The surface that this binder covers on the tail tube GTA-gp10-like protein of Defluviimonas denitrificans is built from helices and neighbouring loops, with hydrophobic side chains lying among charged ones. The binder is an antibody Fv. All structures and binding effects described here come from computation, not experiment.

Target sequence: MASFFREIMIAWKGVDYPVTASMRLLQRIESRGISLPSMVTNILRGEAQTSHMAYALWVLLVSAGADGVTEEEIYAVLMGASPEEIGPLRDGLILALSPAEIDGKKTDASD

Starting binder: VH: QVQLVESGGGLVKPGGSLRLSCVSSGFTIENVIMSWVRQAPGGGLEWVANIIVVLDETYYVDSVKGRFTSSRDNTKNSLFLQLNSLRAEDTGIYYCTRIGEFSDNWGQGTLVTVSS VL: DVVLTQSPLSLPVILGQPASISCRSSQSLLSSNGDTMLNWFQQRPGQSPRRLIYKASNRDSGVPERFSGSGSGTDFTLEISRVEAEDVGIYYCMQYLDFRYTFGQGTKVEIK

Predicted structure:
Amino acid sequence: MASFFREIMIAWKGVDYPVTASMRLLQRIESRGISLPSMVTNILRGEAQTSHMAYALWVLLVSAGADGVTEEEIYAVLMGASPEEIGPLRDGLILALSPAEIDGKKTDASD
Amino acid sequence: QVQLVESGGGLVKPGGSLRLSCVSSGFTIENVIMSWVRQAPGGGLEWVANIIVVLDETYYVDSVKGRFTSSRDNTKNSLFLQLNSLRAEDTGIYYCTRIGEFSDNWGQGTLVTVSS
Amino acid sequence: DVVLTQSPLSLPVILGQPASISCRSSQSLLSSNGDTMLNWFQQRPGQSPRRLIYKASNRDSGVPERFSGSGSGTDFTLEISRVEAEDVGIYYCMQYLDFRYTFGQGTKVEIK
């Protein structure tokens, strides 16, 4: 396994951007006080703060070459969008921030 | 549009095994928490397992730990639950479900009967 | 594990009248992010369950306005403002404070 992070496509305004997280990008997201393990689980549970999602998406999209996109623009889409419009952004963010397949740890096997 | 279809239930003797399947469409199972929920005849709902595919994590109710094991096939968008060492109290309808942020989806259920 | 206790377990109702179901949790269901991690489900006879309320007070899409959820901490209530014949079934509260869920025992709603 040469890479911890997967490469995925995130669609923004009809354009697919190839996104691969890196330690530098993750540290930038974390500088806002966002816990990355918690972010994925919070998104899955419907607890993620819209501002955190917008910032993380902004960092990733800009790194993938999305010129002119702003954090505020992404926030506005997330706040005003229907579930159908939010879904692809949410799904892309989950996958982009999740580790690539690594031999798993057992969470409940130790009883 | 979202569909969950369970299968694999049946009649088995105590100590036997069954493998339940849940075939999903309309969403990708990697992007949600998938759950198994069962209901004994005339009884209430009981949570059995949660599977977080993207994190490769599973959680089980204590009464089934060591006997039930979840697996998946992402290429078929399918989830599986292997039921081993079955007991009479495992009898019930087993639902595959996605209890999501904005909506929930449940299959029709598959009946497991454990009887001597 | 978190224990959810519903009351009553059997609720005979009169059409057009209000109905109320209680759910009490053995511990607070408030998450560290400020959300209340409690859902309400309805199971009509012969059908799979369906969610009515999420995060204690939010109605799912397509759920009639006569259903409302309230409460915080450990005490929660599902209300039906005007019971209709289609509301017959069993109602469950469910907690999802972490990745191990639990259901209440269920409340069977029947027309008198």

Binder residues are marked VH or VL and numbered sequentially along each chain, without an antibody numbering scheme; unmarked residues are the target's. Each design is made from, and compared with, the working design, meaning the best so far.

After VL Asp98→Gln, is the binder predicted to attach better than before? No, far less well, and the starting binder remains the working design. VL Asp98, in CDR-L3, only grazes Arg45, and the variant cannot be placed reliably on the target. Losing a negative charge near that arginine may matter, but so faint a contact hardly explains the size of the drop.

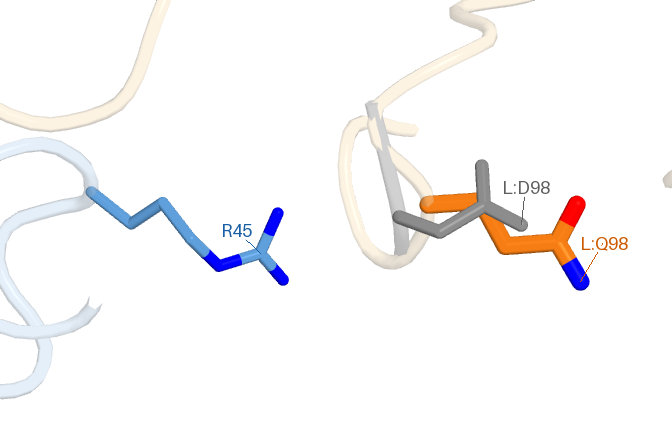
VL Asp98→Gln near Arg45, overlaid on the earlier pose, with the old side chain gray, the new one orange and target residues blue. Dashes in these pictures mark polar contacts in a single prediction; the text goes by what most predictions agree on, which may be fewer bonds.

Does predicted binding rise after VH Asn31→Asp/Ile33→Tyr? No, it falls sharply, and the pair is dropped. In CDR-H1, VH Asn31 rests against Asp91 and VH Ile33 against Leu44; after the swaps, no dependable pose emerges. The new aspartate may repel Asp91, or the tyrosine may crowd Leu44, and this design cannot separate the two.

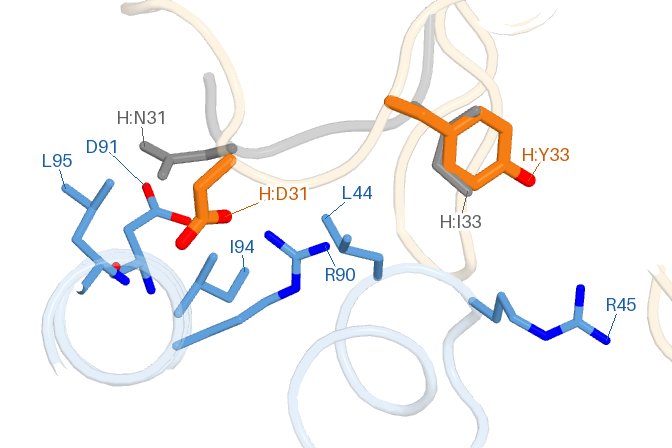
VH Asn31→Asp/Ile33→Tyr overlaid on the earlier pose, near Leu44, Arg90 and Asp91.

What happens to binding in the VH Glu101→Arg variant? It likely goes far down, so the glutamate stays. This CDR-H3 residue lies against Gly46 and forms a salt bridge with Arg90. An arginine would turn that attraction into repulsion, which may be why the variant's position on the target becomes uncertain.

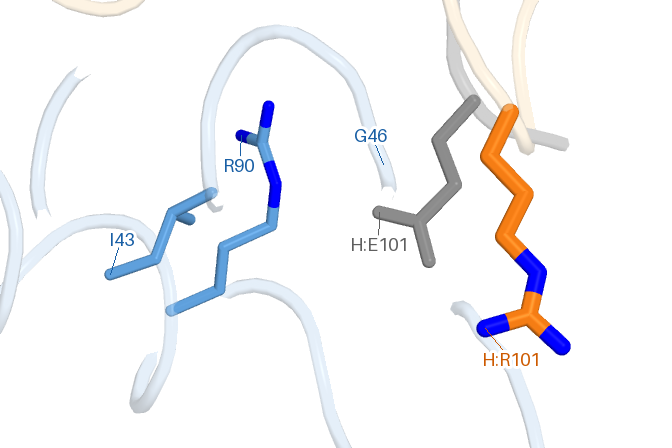
VH Glu101→Arg overlaid on the earlier pose, beside Ile43, Gly46 and Arg90.

If we introduce VH Glu30→Ile/Glu57→Gln, should we expect the binder to improve? Yes, a large improvement is expected, and this becomes the working design. In CDR-H1, VH residue 30 trades a salt bridge with Arg6 for packing against Leu95, a natural partner for isoleucine. VH residue 57, in CDR-H2, has no lasting contact in either form. Elsewhere, VL Lys55 gains a salt bridge with Glu47, and VL Asn33 shifts its hydrogen bond from Asn42 to the Glu47 backbone. Hydrophobic packing is a plausible cause, but so is shedding two negative charges near an acid-rich surface, and neither swap is tested alone.

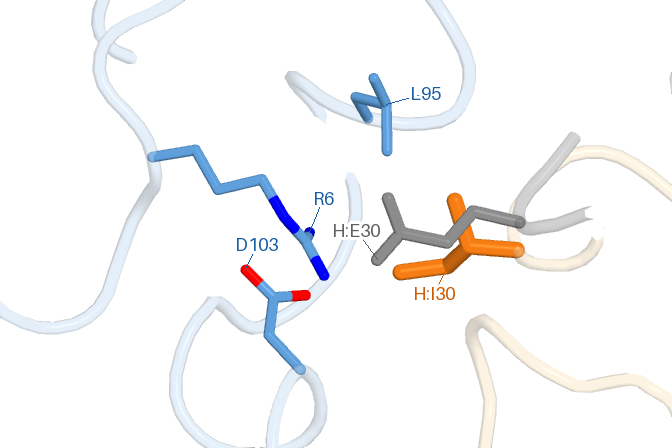
VH Glu30→Ile with Arg6, Leu95 and Asp103.

How does VL Met37→Lys alter the way the binder recognises the target? Predicted recognition is about unchanged, and the methionine is kept. Both side chains, in CDR-L1, lie against Glu47, and lysine adds a salt bridge to it and a hydrogen bond to the Arg45 backbone. However, VL Asn33 and VL Lys55 lose their hydrogen bonds to the backbone of the same loop, so gains and losses may cancel.

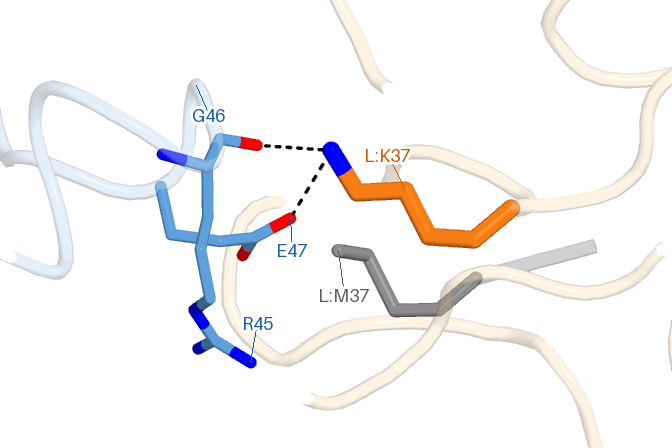
VL Met37→Lys beside Arg45, Gly46 and Glu47.

After VH Glu101→Gly/VL Leu97→Phe, does the modelled binder attach better? No, it attaches less well, and neither swap is retained. The glycine gives up the Arg90 salt bridge and merely brushes Leu44 and Arg45. VL residue 97, in CDR-L3, keeps its backbone hydrogen bond to Arg45. The missing salt bridge is the likelier cause, in line with the earlier arginine swap, though the phenylalanine may contribute.

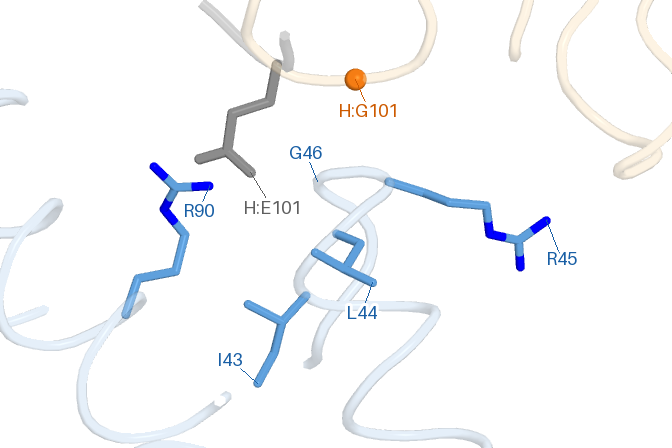
VH Glu101→Gly near Leu44, Arg45, Gly46 and Arg90.

Does computed binding rise after VH Ser103→Tyr? Yes, it rises, and the swap joins the working design. The serine in CDR-H3 has no steady partner, whereas tyrosine lies against Gly87 and Asp91 and hydrogen-bonds to both, using the backbone of Gly87. A glycine leaves room on a helix surface, which probably suits the flat ring. The pose also shifts: VH Ile30 reaches Ile102 and Asp103, and VL Asp35 no longer sits close to the like-charged Glu47.

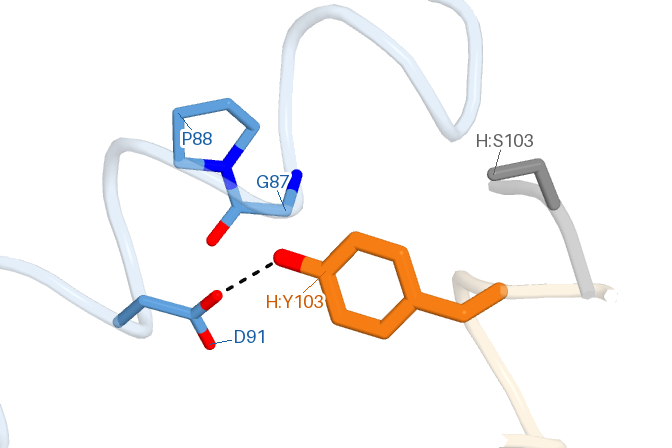
VH Ser103→Tyr with Gly87, Pro88 and Asp91, the old binder overlaid on the new pose.

What happens to binding in the VL Ser31→Ile/Leu97→Ala variant? It likely goes down, so both swaps are discarded. VL residue 31, in CDR-L1, touches Glu47 either way, while the alanine loses the leucine's faint contact with it. VL Asn33 also stops packing against Glu47, and VL Met37 against Gly46. The hold on this loop seems to loosen, though either swap could be responsible.

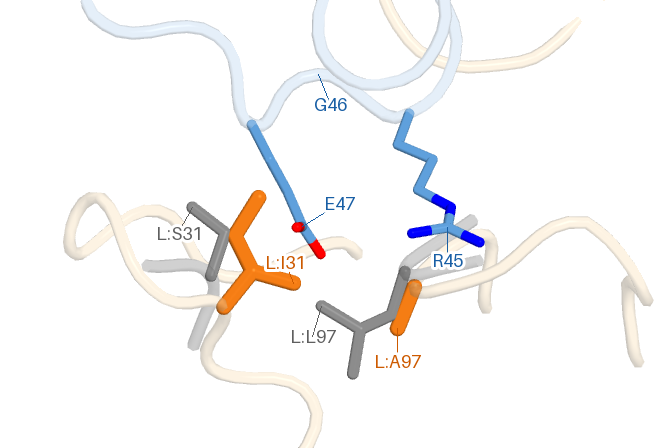
VL Ser31→Ile/Leu97→Ala around Arg45, Gly46 and Glu47.

With VH Ile33→Leu/VL Ser61→Pro, should we expect an improvement? No, expect a steep decline, leaving the working design as it is. VH Ile33 packs against Leu44, but leucine, branched at a different carbon, scarcely reaches it. In CDR-L2, the proline loses the serine's marginal contact with Glu84. A poorer fit at Leu44 or a backbone strained by proline could each explain the result.

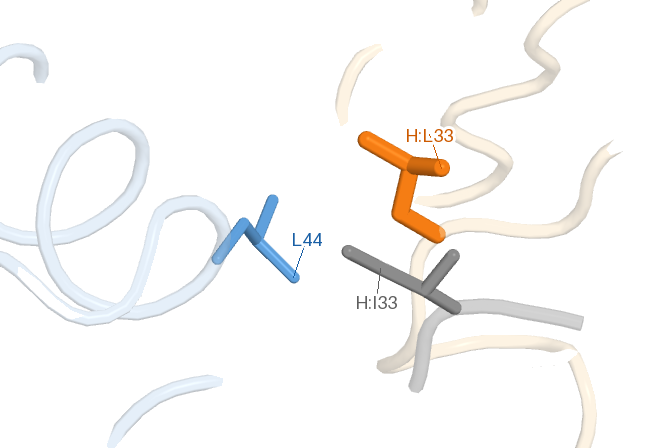
VH Ile33→Leu next to Leu44.

How does VH Phe102→Asp alter recognition of the target? It is predicted to worsen greatly, and the phenylalanine stays. Its ring, in CDR-H3, covers Pro83, Ile86, Gly87 and Arg90. Aspartate still touches Pro83 and gains a salt bridge with Arg90, but leaves Ile86 and Gly87. The pose shifts, and VH Ile30 loses Ile102 and Asp103. One charge pair apparently cannot replace broad nonpolar contact.

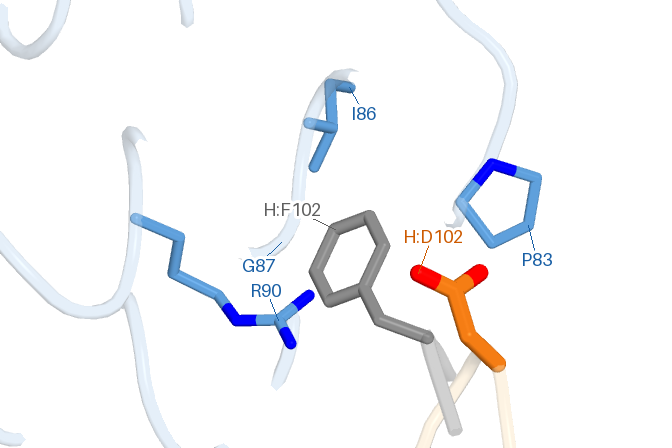
VH Phe102→Asp among Pro83, Ile86, Gly87 and Arg90.

After VL Asn33→Asp, is the binder expected to attach better? No, far less well, so the swap is set aside. The asparagine, in CDR-L1, hydrogen-bonds to the backbone at Gly46 and Ala48 while resting against Glu47. Aspartate keeps only the Glu47 contact. Despite its similar shape, it has no side-chain hydrogen to donate and brings a negative charge next to a glutamate, both likely costs.

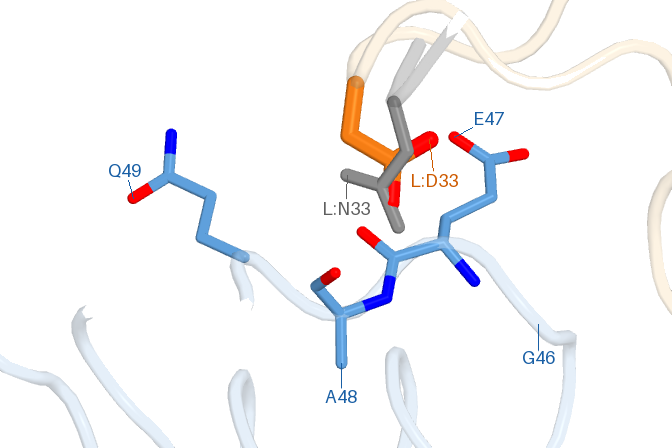
VL Asn33→Asp beside Gly46, Glu47, Ala48 and Gln49.

Does predicted binding rise after VH Tyr103→Arg? No, it falls, and the tyrosine is retained. Arginine might seem a good partner for Asp91, yet it makes no lasting contact, and the packing and hydrogen bonds at Gly87 and Asp91 disappear as the pose shifts. Since serine also finds no partner here, the site seems to reward the ring and its hydroxyl together.

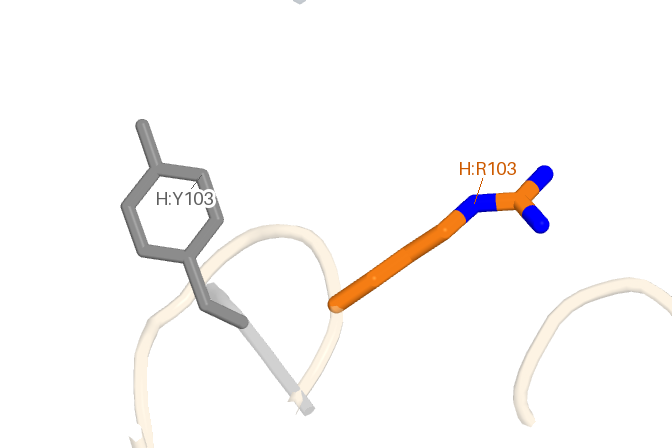
VH Tyr103→Arg, with the old binder overlaid on the new pose and no target residue near enough to draw.

What happens to binding in the VL Ser31→Thr/Ser32→Asn variant? It likely stays put, as does the working design. In CDR-L1, VL residue 31 still rests against Glu47, and VL residue 32 still only skims it. These modest polar swaps leave the contacts as they were.

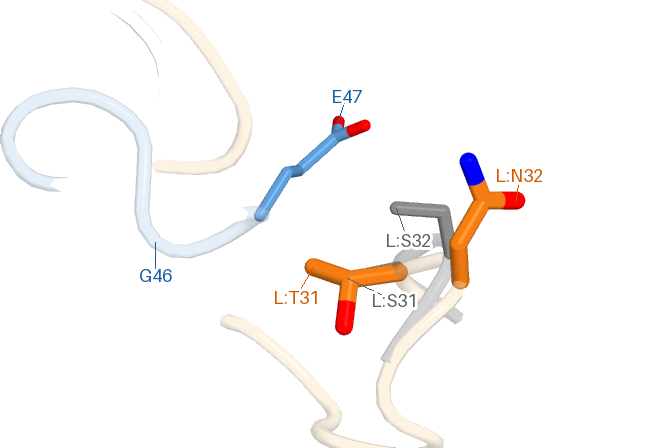
VL Ser31→Thr/Ser32→Asn near Gly46 and Glu47.

If we introduce VH Asn31→Ala, should we expect the binder to improve? Yes, improvement is expected, and the swap is carried forward. The asparagine hydrogen-bonds to the Asp91 backbone and packs against Asp91, Ile94 and Leu95. Alanine gives up the bond but keeps all three packing partners, and VH Thr28 now reaches Leu95. A small nonpolar group probably fits this partly hydrophobic spot better than an amide, which must shed water to enter.

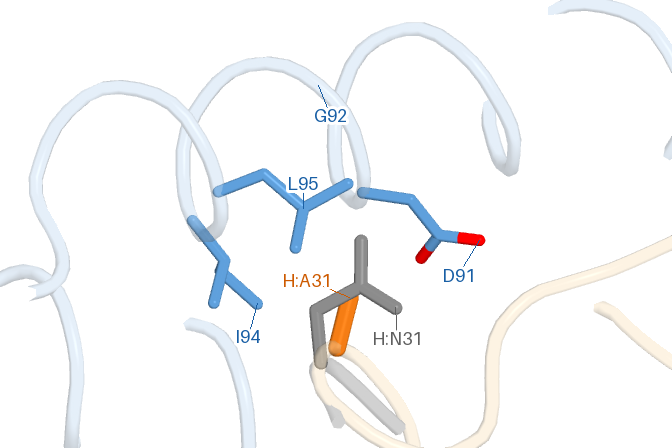
VH Asn31→Ala with Asp91, Gly92, Ile94 and Leu95.

How does VL Ser32→Ile alter recognition? In the model it is essentially unchanged, and the serine is kept. Isoleucine packs against Glu47 where serine only skims it, but a hydrophobic side chain probably gains little from an exposed glutamate.

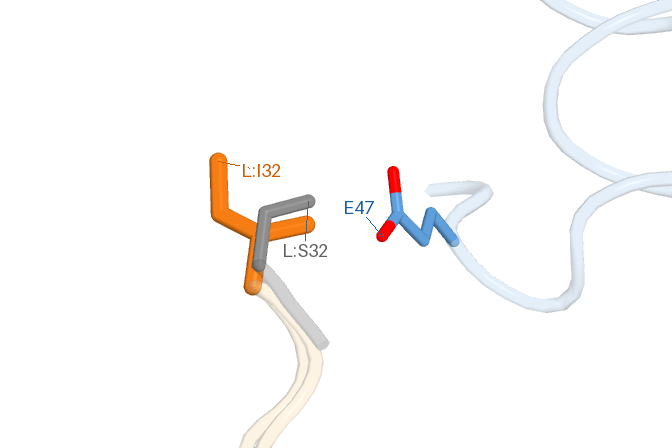
VL Ser32→Ile next to Glu47.

After VH Arg98→Gln/VL Phe99→Leu, is the binder predicted to attach better? No, it attaches less well, and neither swap is adopted. At the base of CDR-H3, the glutamine loses the arginine's slight contact with Asp91. In CDR-L3, VL Phe99 spans Thr41, Leu44 and Arg45, whereas leucine reaches only Arg45. The reduced packing may be the cause, though losing a positive charge near Asp91 could also count.

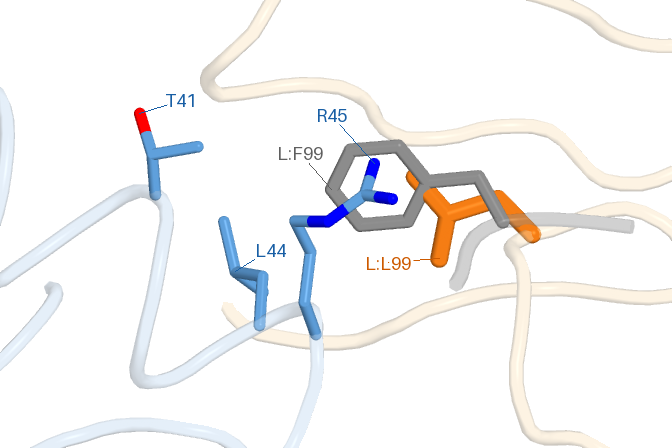
VL Phe99→Leu beside Thr41, Leu44 and Arg45.

The best design overall carries VH Glu30→Ile/Asn31→Ala/Glu57→Gln/Ser103→Tyr with an unchanged VL. It is predicted to bind far better than the starting binder, and its interface is modelled with confidence.

Final binder: VH: QVQLVESGGGLVKPGGSLRLSCVSSGFTIIAVIMSWVRQAPGGGLEWVANIIVVLDQTYYVDSVKGRFTSSRDNTKNSLFLQLNSLRAEDTGIYYCTRIGEFYDNWGQGTLVTVSS VL: DVVLTQSPLSLPVILGQPASISCRSSQSLLSSNGDTMLNWFQQRPGQSPRRLIYKASNRDSGVPERFSGSGSGTDFTLEISRVEAEDVGIYYCMQYLDFRYTFGQGTKVEIK

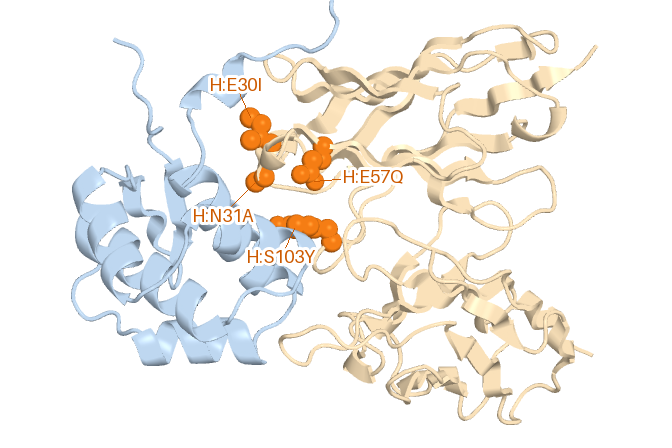
The whole final complex, with the target pale blue, the binder pale orange and side chains that differ from the start shown as orange spheres.

For this target, the predictions favor nonpolar and aromatic cover over the helices. VH Phe102 spans the patch from Pro83 to Arg90, VH Tyr103 adds a ring and hydrogen bonds at Gly87 and Asp91, and a small VH Ala31 sits against Ile94 and Leu95. Designs with VH Ile30 on Leu95, and with VH Ile33 and VL Phe99 on Leu44, are also favored, although these positions are only changed in pairs. Framework residues VH 72 to 75 contact the stretch from Ile102 to Thr107, but no swap tests them.

Among polar positions, the predictions favor a neutral hydrogen-bond donor at VL 33 for the backbone around Glu47, and keeping the acids VH Glu101 and VL Asp98. VL 32 tolerates varied side chains. The predictions argue against putting an acid at VL 33, reversing the charge at VH 101, or trading either CDR-H3 ring for a charged side chain, even when an opposite charge lies close by.